A tyrosine on a surface loop is the landmark of this site on the 4-vinyl reductase 4VR domain-containing protein from Geobacteraceae. Around it lie phenylalanines, leucines and methionines, a largely hydrophobic surface edged by loop backbone. The binder is a 68-residue minibinder that meets it with two helices. All the structures and binding effects described here are computed, and none has been measured.

Target sequence: MLVVGKPAPDQAQQIERGAMGQKLVESLRIREPQDVFTRFSESFAIVRWNIRPAEGGFAAEADYCALSSQAKMMGAPSPCRHYCLEALAEAVQALSSKSRFKVCETLWEGERCRVEVT

Starting binder: SSSSSSAKKAFKKLFKALIKAQKKELKKVKKEAKSGSTEKLEKKIKEYEDLIKELEKFEDFFLDLYDD

In silico complex, binder last:
Amino acid sequence: MLVVGKPAPDQAQQIERGAMGQKLVESLRIREPQDVFTRFSESFAIVRWNIRPAEGGFAAEADYCALSSQAKMMGAPSPCRHYCLEALAEAVQALSSKSRFKVCETLWEGERCRVEVT
Amino acid sequence: SSSSSSAKKAFKKLFKALIKAQKKELKKVKKEAKSGSTEKLEKKIKEYEDLIKELEKFEDFFLDLYDD
Repeated sequence: MLVVGKPAPDQAQQIERGAMGQKLVESLRIREPQDVFTRFSESFAIVRWNIRPAEGGFAAEADYCALSSQAKMMGAPSPCRHYCLEALAEAVQALSSKSRFKVCETLWEGERCRVEVT
Repeated sequence: SSSSSSAKKAFKKLFKALIKAQKKELKKVKKEAKSGSTEKLEKKIKEYEDLIKELEKFEDFFLDLYDD
């Protein structure tokens, strides 16, 4: 997470970069970008991600998510981008820093979550 | 990007509410099962218990991510 405002001294800022993504990767013992999604699903049975082939990489899709479903029913703000997808994106980029993480659709707005990683 | 403290507070509020809602539904199913437990009701109880456990695990894990 980047600190807003003045850059911190070079060493402090460098140490904190990517900490959330790296922490996720280490905690779930993830080796490869696809495993970010499948290990997440294995660790938290809130959402089930399925991996699909895609040009230049892969896609991850989920057609149900308890988090999104329950948040909608309660009239709460969307949890998808800030409490799920951002963490997954940081984890993918911790494993493959040059990968693009594209959110194509979310269950909040559509019929599925779909992410393309290239 | 938003404030880390504000995002953490919003996350905690959301997850506390989600977990509370599931616990309320579980209590209802358990009360129904007292009148006549069936295999269907027992499965439903386990499903709610498992979901609550998963939501609590998810909450704990993600709060740690916010704390760095």

In the starting model, binder helix 1 lies across the target's Y83, P79, L67, Q70 and M74. Helix 2 covers the target's F40 and its loop from F44 to I46, then reaches the helix running from M20 to L28. Each trial is made on the reference, the best design up to that point.

Trial 1 is L18W/K57L. Binder L18 rests against the target's Q70 and M74, while K57 lies on target F44 and hydrogen-bonds to the backbone of S43. Applied to the reference, the pair is predicted to disfavor binding. The complex cannot be modelled reliably, so there are no new contacts to read. Tryptophan may be too bulky, and leucine cannot make the lysine's side-chain hydrogen bond, but the two effects cannot be separated.

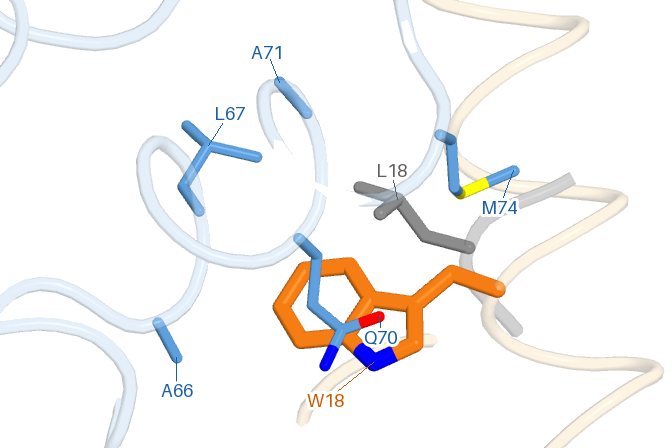
L18W beside target A66, L67, Q70, A71 and M74, with the old side chain gray, the new one orange and the target's residues blue. The close-ups each come from a single predicted structure, whose polar contacts are dashed; the text counts only contacts that most of the models share.

Trial 2 makes the single change A17G, at an alanine touching target M74. Predicted affinity is about maintained. The glycine only grazes M74, which suggests that the lost methyl group contributes little. The reference keeps its alanine.

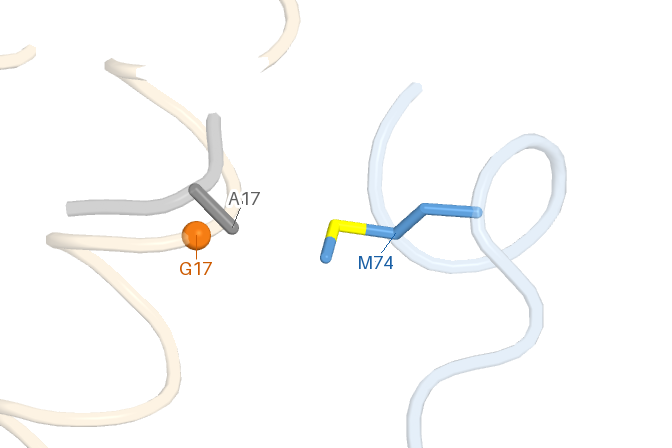
A17G next to target M74.

Trial 3 pairs L18R/Y66R, replacing the leucine against target Q70 and M74 and a helix 2 tyrosine against target Y83. According to the prediction, the binder becomes far worse at holding the target, and its placement is uncertain. Both changes bring a long, charged side chain to largely nonpolar surface, so either could pay a heavy price for shedding water.

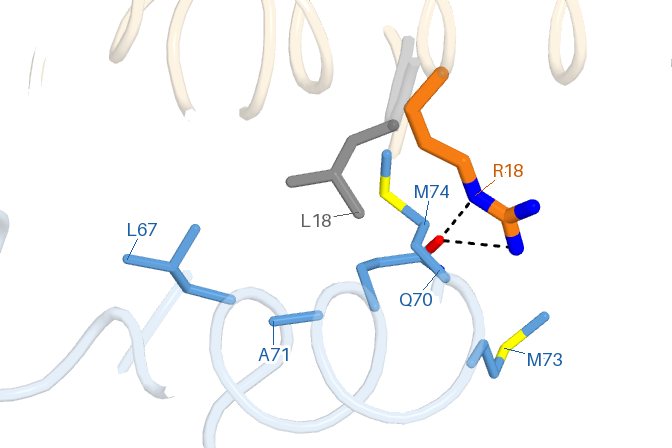
L18R with target L67, Q70, A71, M73 and M74.

Trial 4 combines S1I/F11M/K57Q. Binder S1 has no lasting contact, F11 leans on target Y83, and K57 engages target S43 and F44. Together the changes are computed to disfavor binding, again without a trustworthy model of the complex. K57 has now been replaced in two losing designs, which hints that it is useful, though it was never changed alone.

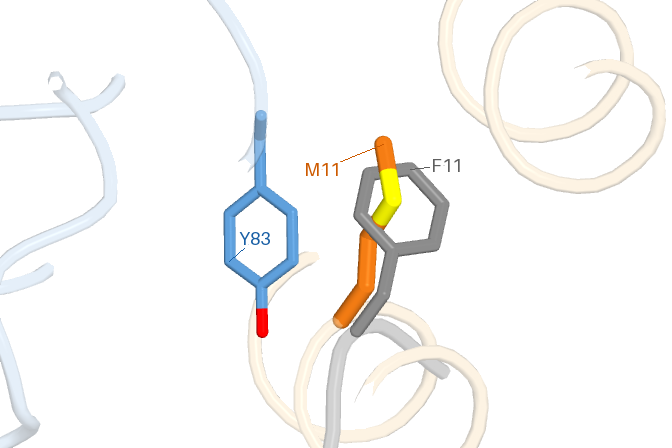
F11M beside target Y83.

Trial 5 is L55F, at a helix 2 leucine whose only partner is target I46. Modelled affinity increases, and this design becomes the reference. The phenylalanine keeps I46 and reaches across to the target's A66, L67 and Q70. Elsewhere, binder F11 gains a backbone hydrogen bond with target Y83, and binder F62 comes against the same tyrosine. The ring probably fills space between the I46 loop and the neighboring helix that leucine left open.

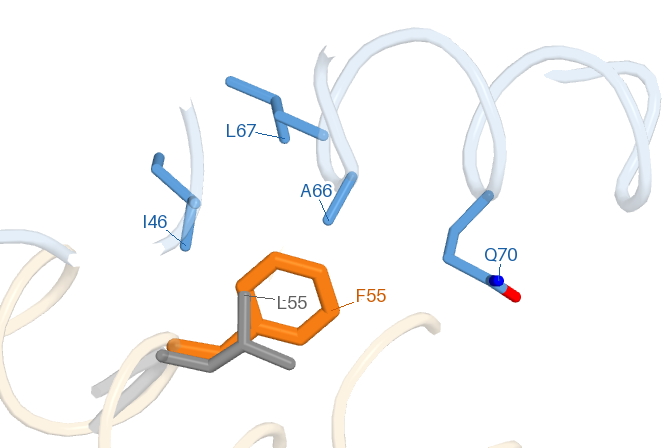
L55F among target I46, A66, L67 and Q70.

Trial 6 brings L18Y/L51V/F62V. Binder L18 sits against target Q70 and M74, L51 just brushes A66, and F62 contacts F40, Y83 and A87. The prediction makes this binder far worse at holding the target, with no dependable binding geometry. Valine would leave much of the space around F62 empty, a plausible cause, although the other two changes may share the blame.

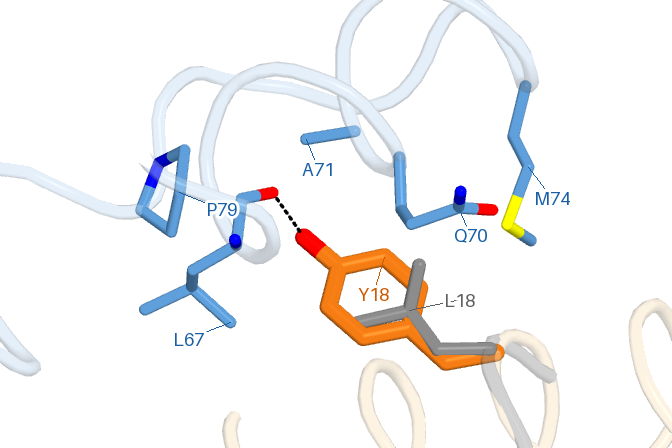
L18Y with target L67, Q70, A71, M74 and P79.

Trial 7 is F55I, replacing the ring that spans target I46, A66, L67 and Q70. The change is predicted to disfavor binding strongly, and the binder can no longer be placed with confidence. Isoleucine is hydrophobic too, but it is shorter and branches near the backbone, so shape and reach seem to matter here beyond hydrophobicity.

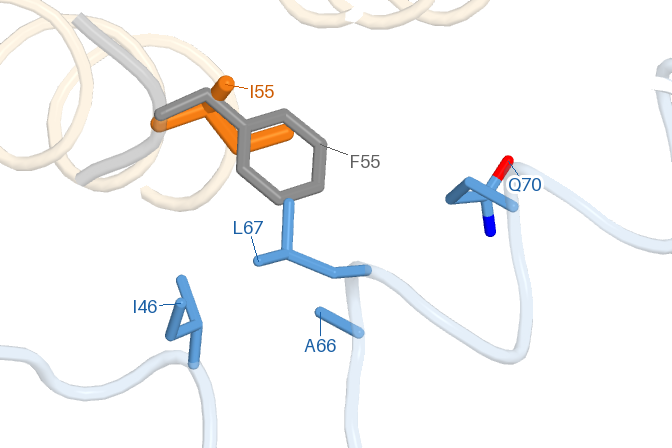
F55I among target I46, A66, L67 and Q70.

Trial 8 makes the change Q22V, at a glutamine that hydrogen-bonds to target Q70. Computed affinity stays roughly where it was. Valine trades the hydrogen bond for a nonpolar contact with the same residue. A polar bond at the edge of an interface competes with water, which may be why the trade is even. The reference keeps Q22.

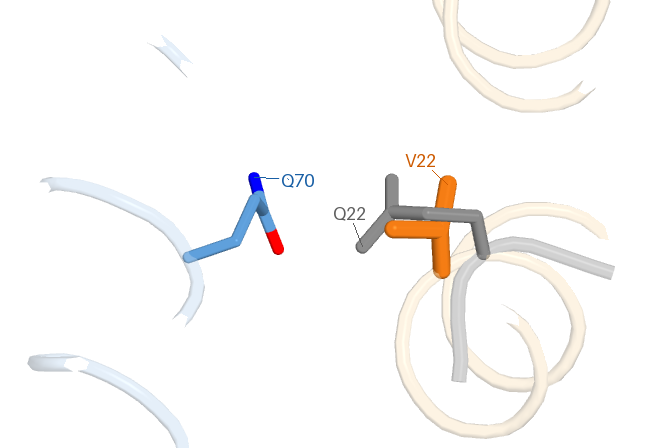
Q22V next to target Q70.

Trial 9 is A10S/F58Y. Binder A10 skims target Y83, while F58 sits among target F40, F44, I46 and L67. According to the prediction, the pair makes the binder better at holding the target, and both changes are carried forward. S10 still only skims Y83. Y58 keeps the phenylalanine's partners and adds a hydrogen bond to the backbone of Y83. That bond is the likelier source of the gain, since it comes without sacrificing the ring's packing, but neither change was tried alone.

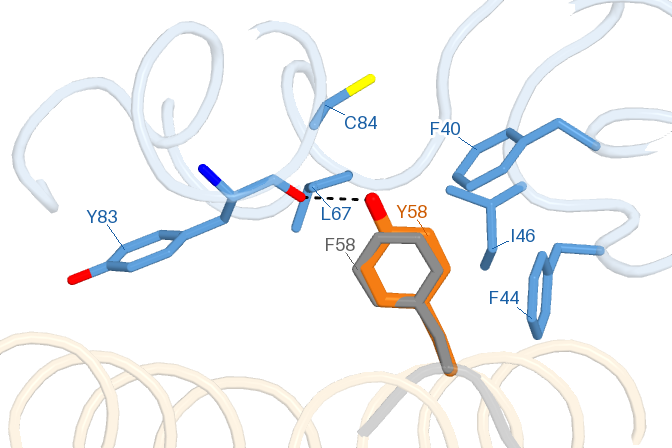
F58Y surrounded by target F40, F44, I46, L67, Y83 and C84.

Trial 10 is L14Y, at a helix 1 leucine that in the current reference contacts only target Y83. The change is predicted to favor binding and enters the reference. The tyrosine lies along the target's A76, P77, P79 and Y83 and hydrogen-bonds to the backbone of P77. Aromatic rings sit well against prolines, and the hydroxyl finds a polar partner in the same loop, which probably explains the gain.

The surroundings adjust as well. Binder S10 gains a backbone hydrogen bond with target Y83, F15 meets Y83 and A21 meets M74, while binder L18 and Q22 lose their packing against Q70, and Y58 its packing against L67.

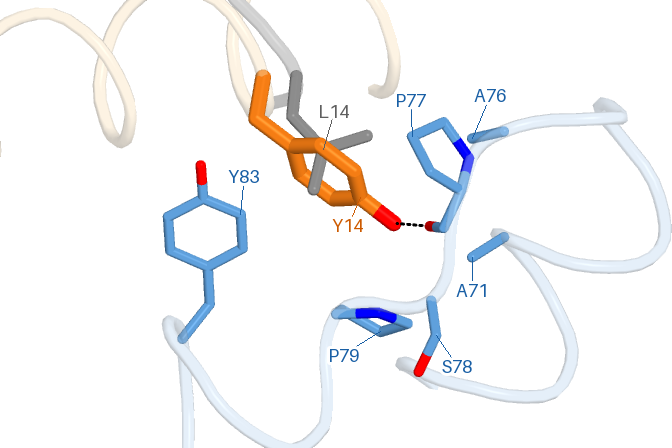
L14Y with target A71, A76, P77, S78, P79 and Y83.

Trial 11 combines L18F/F55M/Y66H. Binder L18 now rests on target M74, F55 spans I46, A66, L67 and Q70, and Y66 lies against M20. Predicted affinity decreases sharply. F18 touches more of the target, adding L67, Q70 and A71, but M55 loses Q70 and H66 scarcely reaches M20. The backbone hydrogen bonds from binder S10 to target Y83 and binder L65 to target K23 also go. Losing the ring at 55 fits the earlier trials, though crowding at 18 and the smaller residue at 66 could contribute.

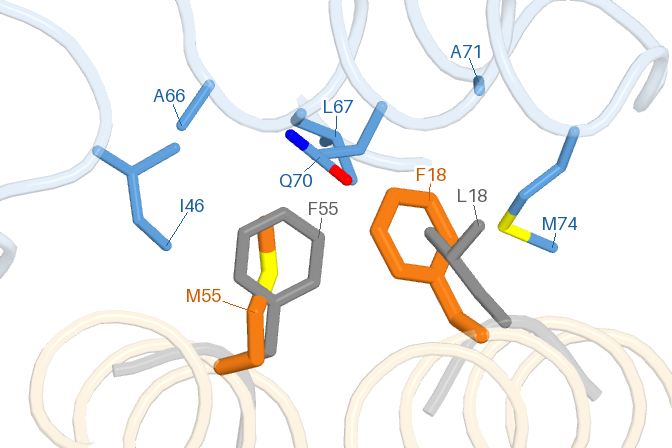
L18F and F55M with target I46, A66, L67, Q70, A71 and M74.

Trial 12, F11D/F55L/F61M, replaces three phenylalanines: F11 on target Y83, F55 between I46 and the Q70 helix, and F61 against L24, S27, L28 and F44. The model rates this binder far worse at holding the target. D11 stays against Y83 and hydrogen-bonds to it and to target H82, but L55 makes only glancing contact with I46 and L67, and M61 gives up S27 and L28. Among other shifts, binder F15 loses target L67, and F62 moves from F40 toward H82 and Y83. The new polar bonds apparently cannot make up for so much lost packing.

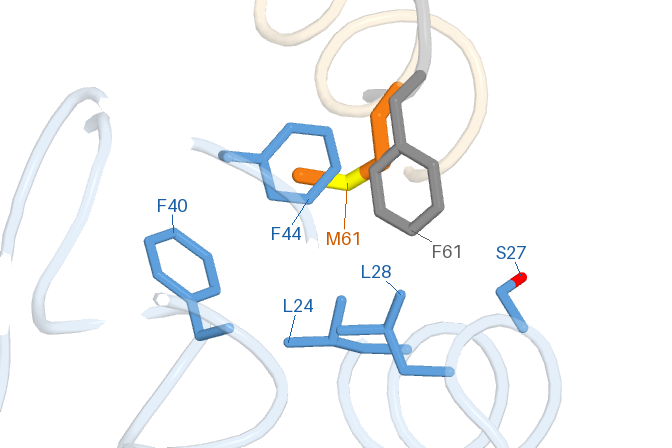
F61M with target L24, S27, L28, F40 and F44.

Trial 13 takes L18Y alone, at the leucine resting on target M74. Applied to the reference, it is predicted to disfavor binding. Yet the tyrosine contacts the target's L67, Q70, A71 and M74 and hydrogen-bonds to the backbone of L67, so the contacts do not explain the loss. The ring may be too large to sit comfortably against this helix. That would fit the other variants at 18, all bulkier than leucine and all in losing designs, but only this one isolates the position.

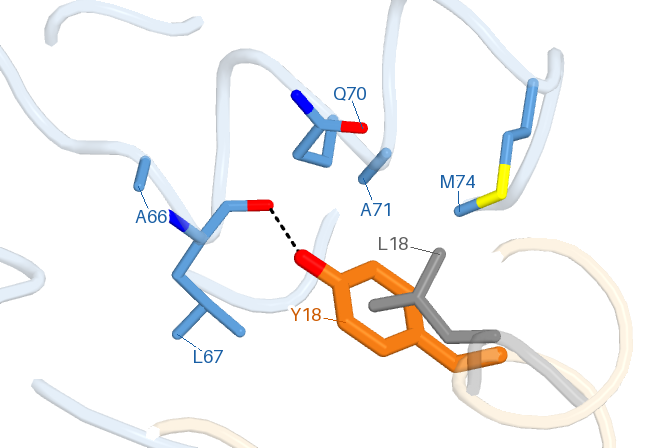
L18Y beside target A66, L67, Q70, A71 and M74.

Trial 14 is A21G/L51Q/E54D. Binder A21 touches target M74, L51 lies against Q70, and E54 rests on A45 and hydrogen-bonds to its backbone. Modelled affinity decreases. G21 only grazes Q70, Q51 leaves Q70 for a hydrogen bond to target Y64, and D54 contacts F44 but loses the bond to A45. Aspartate is one methylene shorter than glutamate and may simply fall short, though the loss of the leucine is also a candidate.

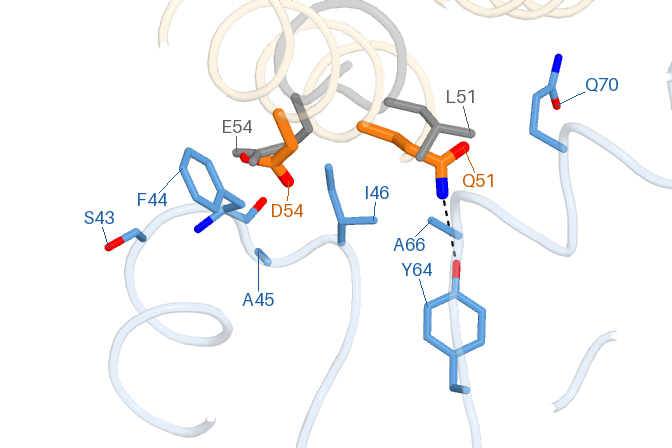
E54D and L51Q with target S43, F44, A45, I46, Y64, A66 and Q70.

Trial 15 is A21V, at the same alanine beside target M74. According to the prediction, the binder is no better or worse at holding the target. Valine keeps the M74 contact and binder L18 picks up target A71, but extra bulk here seems to buy little. The reference is unchanged.

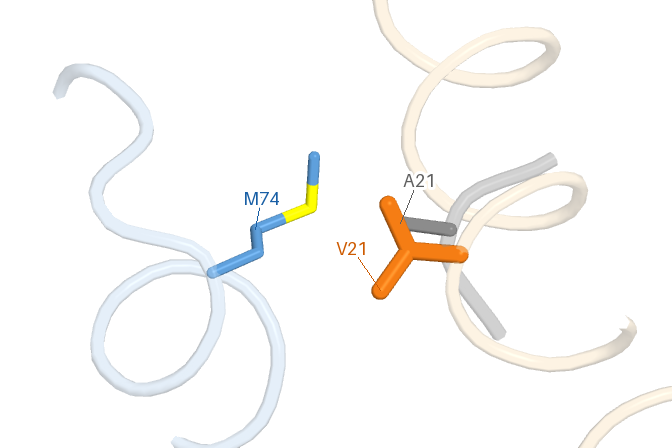
A21V next to target M74.

Trial 16 combines S3E/F11L/A21G. Binder S3 brushes target E16, F11 leans on Y83, and A21 touches M74. The combination is predicted to favor binding and becomes the reference. E3 has no persistent contact, L11 stays against Y83, and G21 is left just within reach of M74. Binder L18 gains target A71 and binder E54 gains F44 and I46, while the backbone hydrogen bonds of binder S10 and L65 are lost. Smaller side chains may let the helices settle differently, but no single change can take the credit. Since A21G appears in both a winner and a loser, glycine there looks at least tolerable.

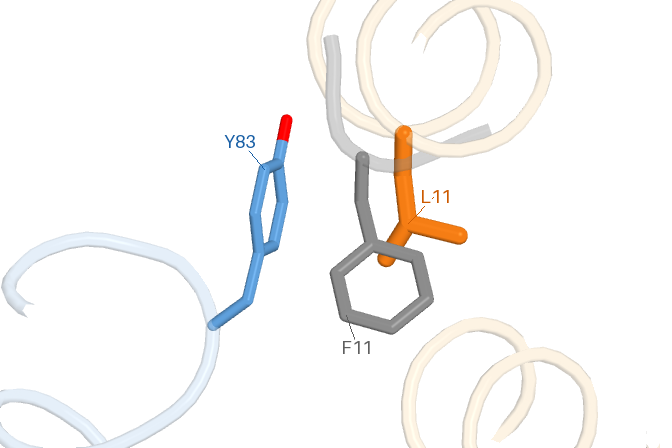
F11L beside target Y83.

That design is the best of the run. It carries S3E/A10S/F11L/L14Y/A21G/L55F/F58Y, is predicted to bind far better than the start, and has a confidently modelled interface.

Final binder: SSESSSAKKSLKKYFKALIKGQKKELKKVKKEAKSGSTEKLEKKIKEYEDLIKEFEKYEDFFLDLYDD

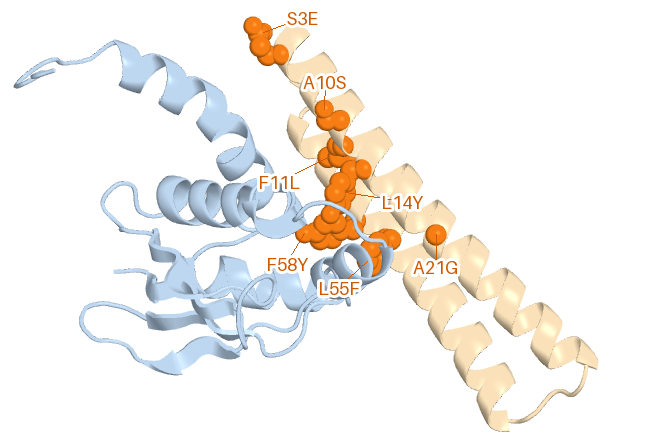
The whole final complex, with the target pale blue, the binder pale orange and the side chains that differ from the start as orange spheres.

For this target, the predictions favor aromatic rings fitted to particular places. The clearest are phenylalanine at binder position 55, bridging target I46 and the helix bearing L67 and Q70, and tyrosine at 14, lying along the proline-rich loop and bonding to the P77 backbone. Tyrosine at 58 appears to work similarly, with its ring in the F40/F44 patch and its hydroxyl at the Y83 backbone. Binder F61 and F62 are worth keeping, as are E54 and K57, which bond to the target backbone at A45 and S43, although all were changed only in combination. Binder F15 and L65 add hydrophobic cover but were never varied.

Leucine is the favored residue at binder position 18 and is enough at 11, while 17, 21 and 22 accept the modest changes tried. The predictions argue against bulky or charged residues at 18, aliphatic residues at 55, and giving up the rings of helix 2. They also warn against judging by contacts alone, since tyrosine at 18 touches more of the target than leucine does and is still predicted to bind less well.